# Editing a nanobody against SdpR

The target is the transcriptional repressor SdpR from Coriobacteriales.

Target sequence: MVGDGFKALSDPTRRRILELLGERDMTAGEIGEHFLQNKATLSHHLEVLREAGLVEAERRGRNVLYRLDTTVLQGLISWFLGLTETEASDEG

Starting nanobody, numbered sequentially rather than by an antibody scheme: QLQLVESGGGLVQAGGSLRLSCTASGSGYLMGWFRQGPGKEREFVAVILVARGTPYYVDSVKGRFTISRDNAKNTLYLQMNSLKSEDTAVYYCAAALGLFSEFAYWGKGTRVTVSS

Folding the sequences together gives this model.
């Protein structure tokens, strides 16, 4: 998760996608309404997030519904919050 | 300009319970509680993902603390049960306007002292 998670989170579009999914589950079409990027670029971002374990994709008929992976997200939140409060001596 | 005011701190015996409240002038994307014990750095305690009500906790308080929010009143709560002396701290309510935004809005804090 660390290496793949860092790369997945380095892109502001992918961070915004995660913020949207934090509010509710969405299809790729619903996510796309928030961006000017084309569908192929959006699909790439979603695949990067899925491969990093940050989102899950579930087929619902003809649509694919995306949602946050809550376990991974909790770990990221805890890790980032630890870094913003103190420099962790055992993680550096 | 999100303004946050904590209340509910006080002196409580170990094993006791206390409920903190945070009245907010609006909402963040994340809202949560941090604490700073004597001679220690401020640490994360609990945060809620406001839109879903999904809580996240530091491991040391899981099962003992419950974060919740009354959206209609813009009030965040921290129910603290089975309190230990290590929970002694100034507790701060805080908010962030995005998932990856720093917590930029802070209350002045409320002191919790857990005696043996």
């Amino acid at each position: 998760m660390v290496g793949d998670g860092f790369k997945a989170l380095s892109d502001p579009t992918r961070r915004r996608i995660l913020e949207l999914l934090g509010e509710r589950d969405m299809t790729a079409g619903e996510i796309g309404e928030h961006f000017l990027q084309n569908k192929a670029t959006l699909s790439h971002h979603l695949e990067v997030l899925r491969e990093a374990g940050l989102v899950e994709a579930e087929r619902r008929g003809r649509n694919v519904l995306y949602r946050l992976d809550t376990t991974v997200l909790q770990g990221l939140i805890s890790w980032f919050l630890g870094l913003t409060e103190t420099e962790a001596s055992d993680e550096g | 300009q999100l303004q946050l005011v904590e209340s509910g701190g006080g002196l409580v015996q170990a094993g006791g319970s206390l409920r903190l409240s945070c009245t907010a002038s609006g909402s963040g994307y994340l809202m949560g509680w941090f604490r700073q014990g004597p001679g220690k750095e401020r640490e994360f305690v609990a945060v809620i993902l406001v839109a879903r009500g999904t809580p996240y906790y530091v491991d040391s308080v899981k099962g003992r603390f419950t974060i919740s929010r009354d959206n209609a009143k813009n009030t965040l709560y921290l129910q603290m049960n089975s309190l230990k002396s290590e929970d002694t701290a100034v507790y701060y309510c805080a908010a962030a306007l995005g998932l990856f935004s720093e917590f930029a809005y802070w209350g002045k804090g409320t002191r919790v002292t857990v005696s043996s």

All structures and binding outcomes here are computed, not measured.

## Step 1: Y29P

Q: Binder Y29 lies against target E19 and E23 and hydrogen-bonds to E19's backbone. Predicted gain, loss or no change from Y29P?

A: A large loss. No reliable pose emerges. Proline lacks tyrosine's reach and hydroxyl, and may also distort the loop.

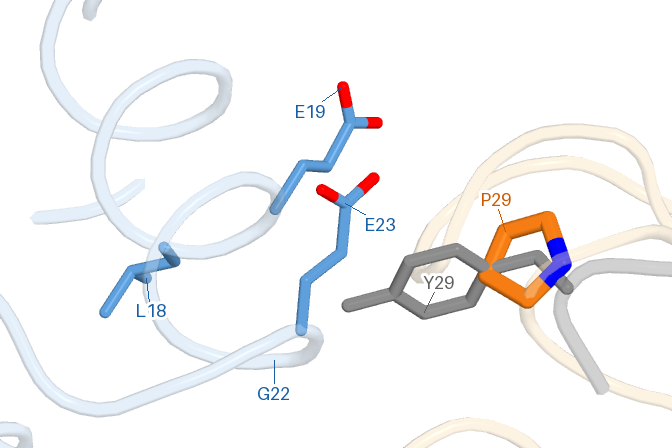
Y29P, with the old side chain gray, the new one orange, and target L18, E19, G22 and E23 blue. These views use one predicted model apiece and draw its polar contacts as dashes; the text counts only contacts that most of the models share.

## Step 2: L49S and L99R

Q: Binder L49 touches target G22, while binder L99 meets target L18, E19 and L73. Do L49S and L99R reduce predicted binding?

A: Yes, sharply. The binder's placement becomes uncertain. Both edits replace hydrophobic side chains with polar ones, and either could be responsible.

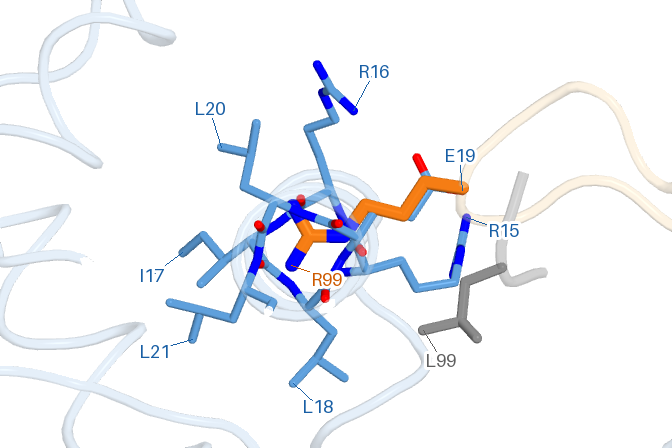
L99R, overlaid on the earlier design's pose, near target R15, L18 and E19.

## Step 3: R52N and F100I

Q: Binder R52 hydrogen-bonds to the target backbone at L21, G22 and R24 and salt-bridges to D25. Binder F100 nestles among target L9, R15, L18, E19 and F80. What happens to modelled binding with R52N and F100I?

A: It gets much weaker, with no trustworthy pose. Both replacements are smaller and may not reach those partners.

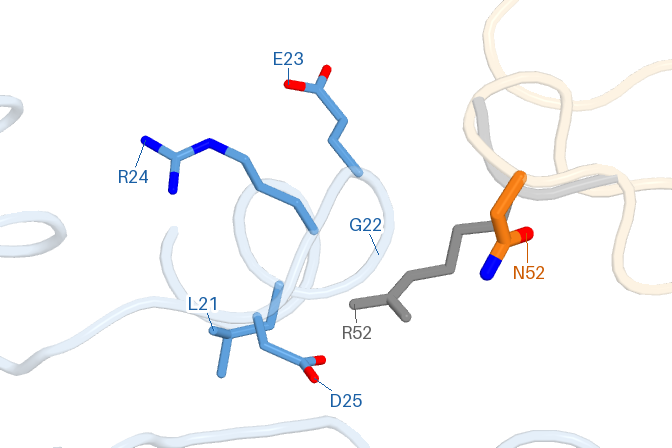
R52N, overlaid on the earlier design's pose, near target L21 through D25.

## Step 4: L99K

Q: Binder L99 sits against target L18, E19 and L73. Explain whether L99K gains or loses predicted affinity compared with the working design.

A: It loses a great deal, and no dependable pose remains. Despite the nearby target E19, a charge is probably costly between the target's leucines.

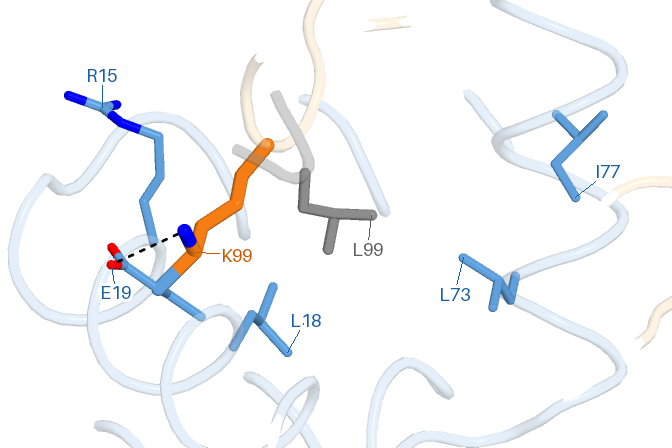
L99K near target L18, E19, L73 and I77.

## Step 5: P55T and G98H

Q: Binder P55 makes no lasting target contact, and binder G98 only grazes target E19. Is P55T with G98H predicted to improve on the working design?

A: Yes, an improvement, and both edits are kept. The T55 backbone hydrogen-bonds to target Q74, and H98 to target E19. Binder L30 and Y56 also pick up target I77 and S78, respectively, though some other contacts lapse. The added hydrogen bonds plausibly help, but neither edit can be credited alone.

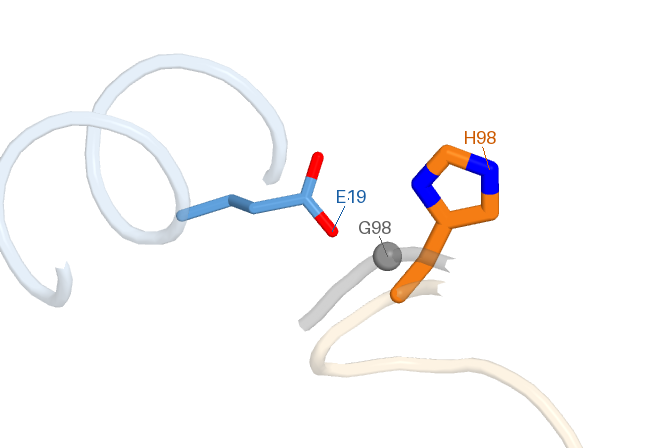
G98H beside target E19.

## Step 6: F100M

Q: Binder F100 now contacts target L9, R15, L18 and F80. Should F100M be expected to bind worse than the working design?

A: Yes, far worse. Methionine misses target L9, and binder T55 loses its bond to target Q74. This pocket seems to need a broad, rigid ring.

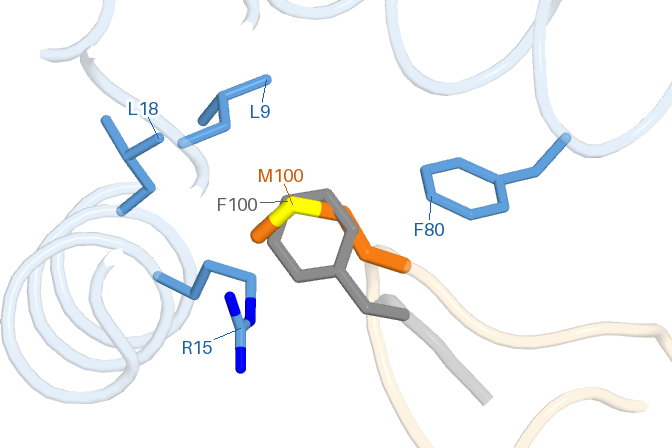
F100M among target L9, R15, L18 and F80.

## Step 7: T54N and T55P

Q: Binder T54 rests on target L73 and Q74, and the backbone of binder T55 bonds to Q74. Predicted gain, loss or no change from T54N with T55P?

A: Loss. Neither new residue holds a target contact. Proline has no backbone NH to donate and asparagine lacks threonine's methyl group, so both may contribute.

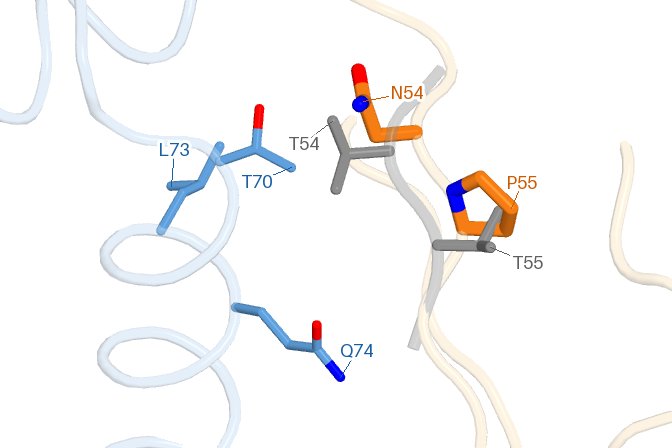
T54N and T55P near target T70, L73 and Q74.

## Step 8: H98R and F103M

Q: Binder H98 hydrogen-bonds to target E19, and binder F103 leans on target L81. Do H98R and F103M reduce predicted binding?

A: Yes, greatly, and the pose moves. R98 salt-bridges to target E19 but approaches the positive target R16, while M103 leaves target L81 and merely brushes L83. Repulsion, lost packing or both may outweigh the salt bridge.

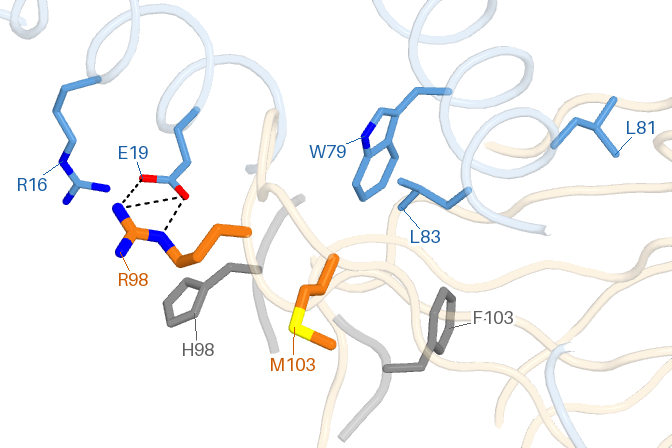
H98R and F103M with target R16, E19, L81 and L83.

## Step 9: Y56L and E102P

Q: Binder Y56 hydrogen-bonds to target S78 and touches L81, while binder E102 lies near target E87. What happens to modelled binding with Y56L and E102P?

A: It improves, and both edits join the working design. L56 lies against target I77 and S78, and P102 meets target T84. Relief of charge repulsion and the new packing are both plausible causes.

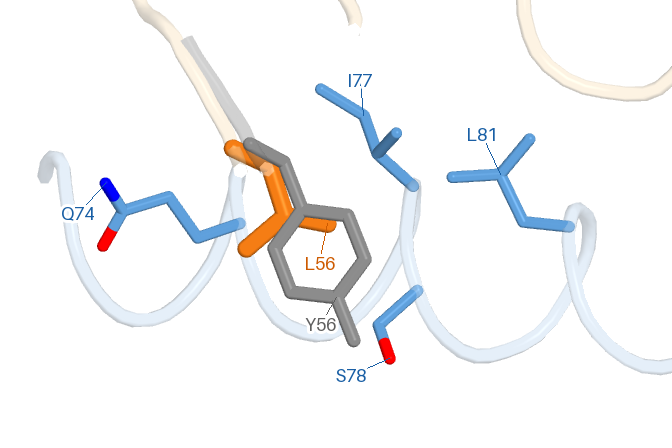
Y56L near target Q74, I77, S78 and L81.

## Step 10: V47I and L49N

Q: Binder V47 skims target I77, and binder L49 contacts target G22 and L73. Explain whether V47I with L49N gains or loses predicted affinity.

A: It loses heavily. I47 reaches target L81, but N49 leaves target L73 and scarcely meets G22. Binder F100 also loses target L76. A polar residue at 49 may be the problem, as in step 2, though neither step isolates it.

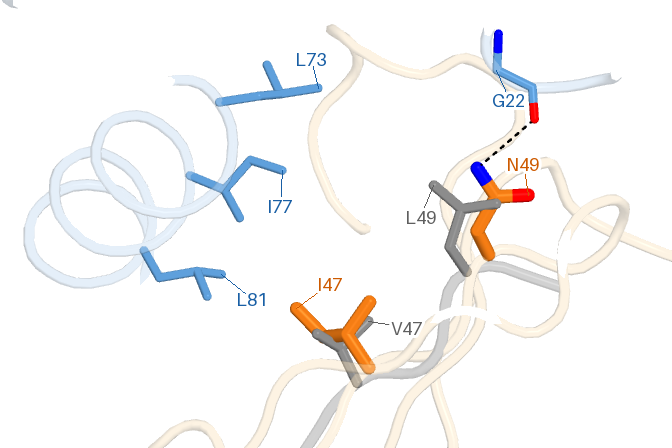
V47I and L49N with target G22, L73, I77 and L81.

## Step 11: L56T

Q: Binder L56 touches target I77 and S78. Is L56T predicted to be an improvement on the working design?

A: No, roughly equal, so L56 stays. Threonine keeps target I77, which binder V47 now also contacts, perhaps offsetting the loss of target S78.

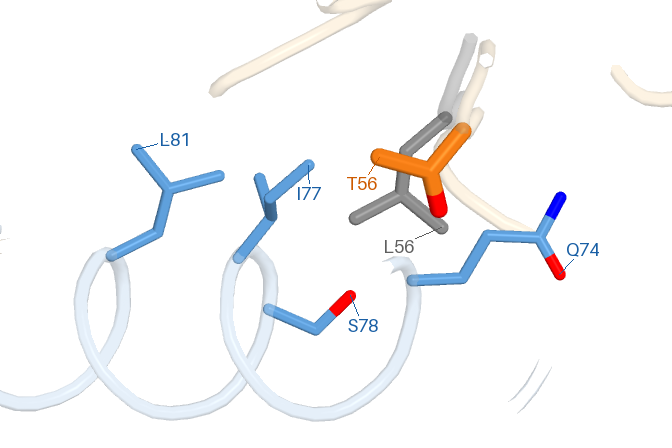
L56T beside target I77 and S78.

## Step 12: R52W and T55L

Q: Binder R52 bonds to the target backbone at L21 and G22 and pairs with D25. The backbone of binder T55 bonds to target Q74. Should we expect weaker binding from R52W with T55L?

A: Yes, far weaker, with no convincing pose. Tryptophan cannot reproduce arginine's salt bridge, a likely cause, although T55L may contribute.

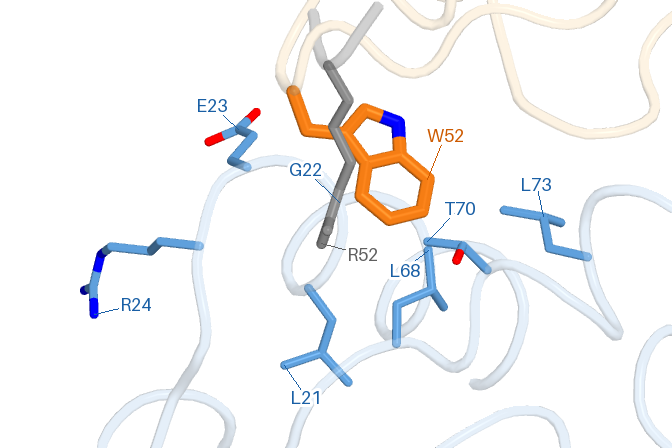
R52W near target L21, G22, E23 and L68.

## Step 13: Y29L

Q: Binder Y29 still touches target E19 and E23 and bonds to E19's backbone. Predicted gain, loss or no change from Y29L?

A: A large loss. Leucine retains only target E23, suggesting that hydrophobic bulk cannot replace tyrosine's hold on E19.

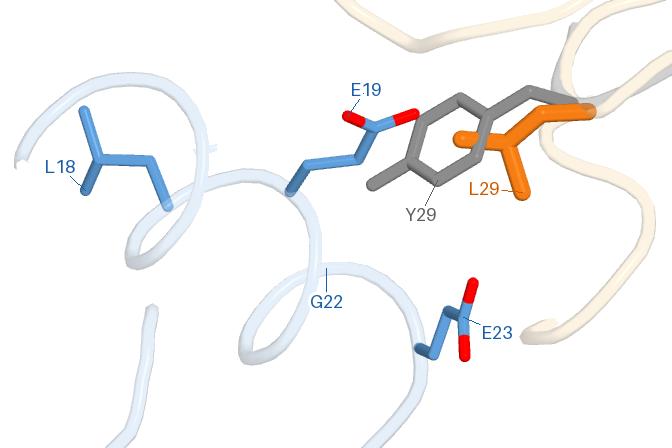
Y29L beside target E19 and E23.

## Step 14: R52Y

Q: Binder R52 engages the target from L21 to D25, where a helix ends. Does R52Y reduce predicted binding?

A: Yes, severely, leaving the pose unresolved. This lone edit suggests that the target's backbone carbonyls and acidic D25 favor arginine's charge and hydrogen-bond donors over an aromatic ring.

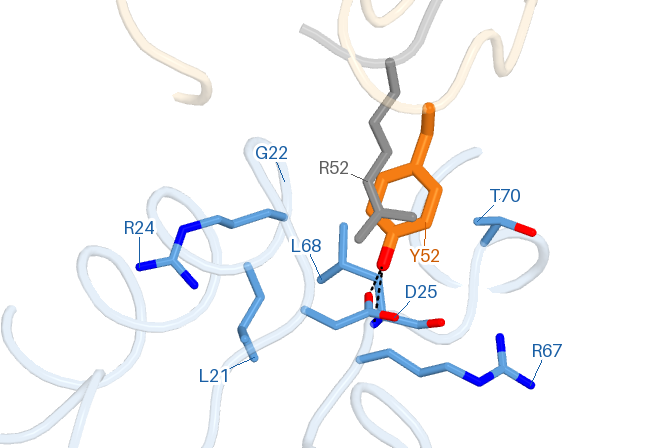
R52Y near target L21, G22, D25 and L68.

## Step 15: L30A and L56Y

Q: Binder L30 and L56 both touch target I77, and L56 also meets target S78. What happens to modelled binding with L30A and L56Y?

A: It gets much weaker. A30 loses steady contact, while Y56 meets target Q74, I77 and L81. Earlier working designs tolerated Y56, so L30A is the likelier culprit, though it is not tested alone.

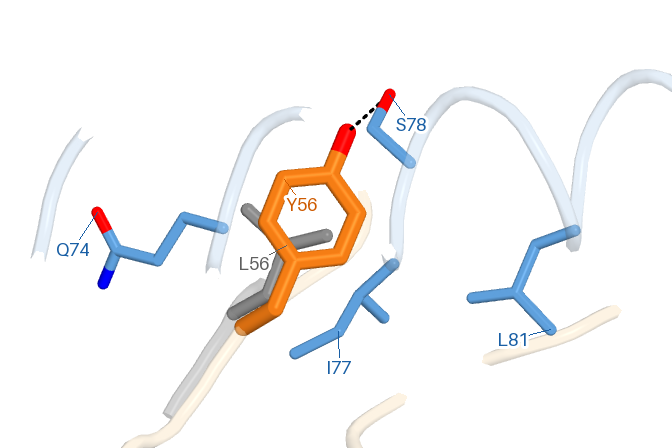
L56Y with target Q74, I77, S78 and L81.

## Step 16: T54I

Q: Binder T54 contacts target L73 and Q74. Explain whether T54I gains or loses predicted affinity compared with the working design.

A: It gains affinity and is carried forward. Isoleucine keeps target Q74 and trades L73 for T70. Branched like threonine but larger and nonpolar, it may cover this helix surface better.

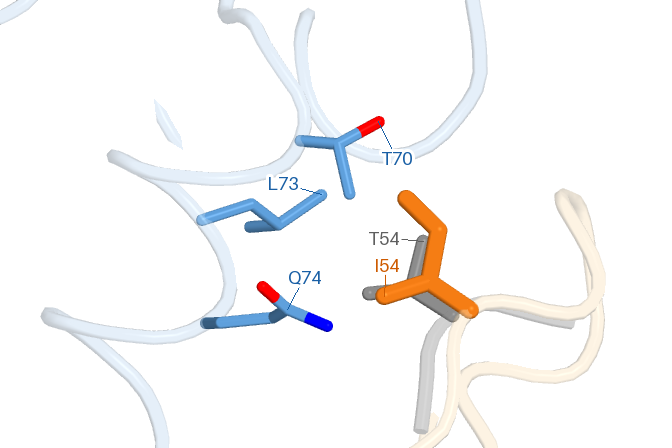
T54I beside target T70, L73 and Q74.

## Step 17: Y29N

Q: Binder Y29 spans target E19 and E23. Is Y29N predicted to improve on the working design?

A: No, a big step backward. Asparagine hydrogen-bonds to target E23 but abandons E19, and binder H98 loses its own E19 bond. As with leucine, the shorter reach probably matters.

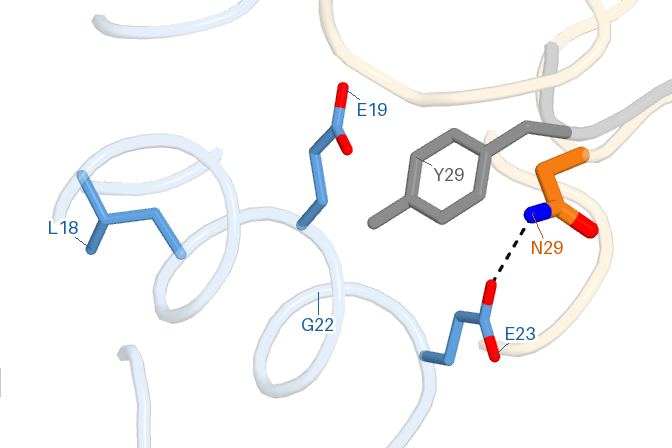
Y29N near target E19, G22 and E23.

## Step 18: L99W

Q: Binder L99 touches target L18, E19 and L73, and its backbone bonds to E19. Should L99W be expected to bind worse than the working design?

A: Yes, far worse. Tryptophan keeps those contacts and adds target G22, L76 and F80. However, binder F100 loses target L18 and L76, and binder R52 loses a bond to the backbone of target L68. The larger ring may crowd its neighbors.

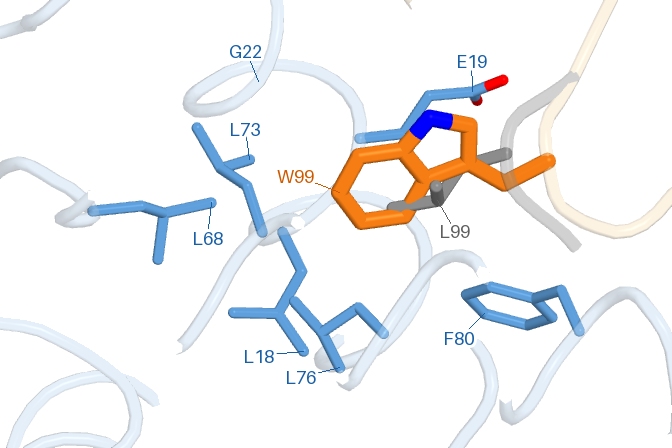
L99W among target L18, E19, L73, L76 and F80.

## What SdpR wants from a binder

The best design carries T54I, P55T, Y56L, G98H and E102P, and is predicted to bind far better than the starting nanobody.

Final sequence: QLQLVESGGGLVQAGGSLRLSCTASGSGYLMGWFRQGPGKEREFVAVILVARGITLYVDSVKGRFTISRDNAKNTLYLQMNSLKSEDTAVYYCAAALHLFSPFAYWGKGTRVTVSS

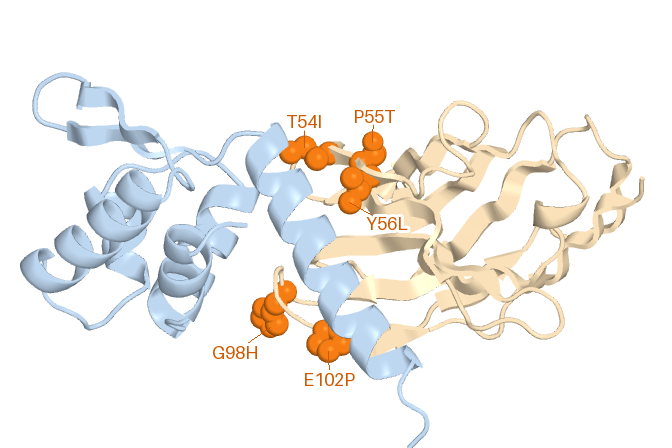
The final complex, with the target pale blue, the binder pale orange and the changed side chains as orange spheres.

The predictions favor a closely fitted hydrophobic core, with binder L99 against target L18 and L73, and the ring of binder F100 reaching target L9 and F80. Paired edits suggest, less firmly, keeping binder L30, L49 and F103 on target I77, L73 and L81, respectively.

Around that core, they favor long side chains that hydrogen-bond to the target backbone: binder Y29 to target E19, and binder R52 to target L21 and L68. Binder position 54 prefers isoleucine to threonine, and 56 accepts leucine or threonine. Binder T55 with H98, and L56 with P102, are supported as pairs.

The predictions argue against charge or extra bulk at binder position 99, smaller side chains at 29 or 100, and replacing R52. Like charges near target R16 or E87 may also be worth avoiding.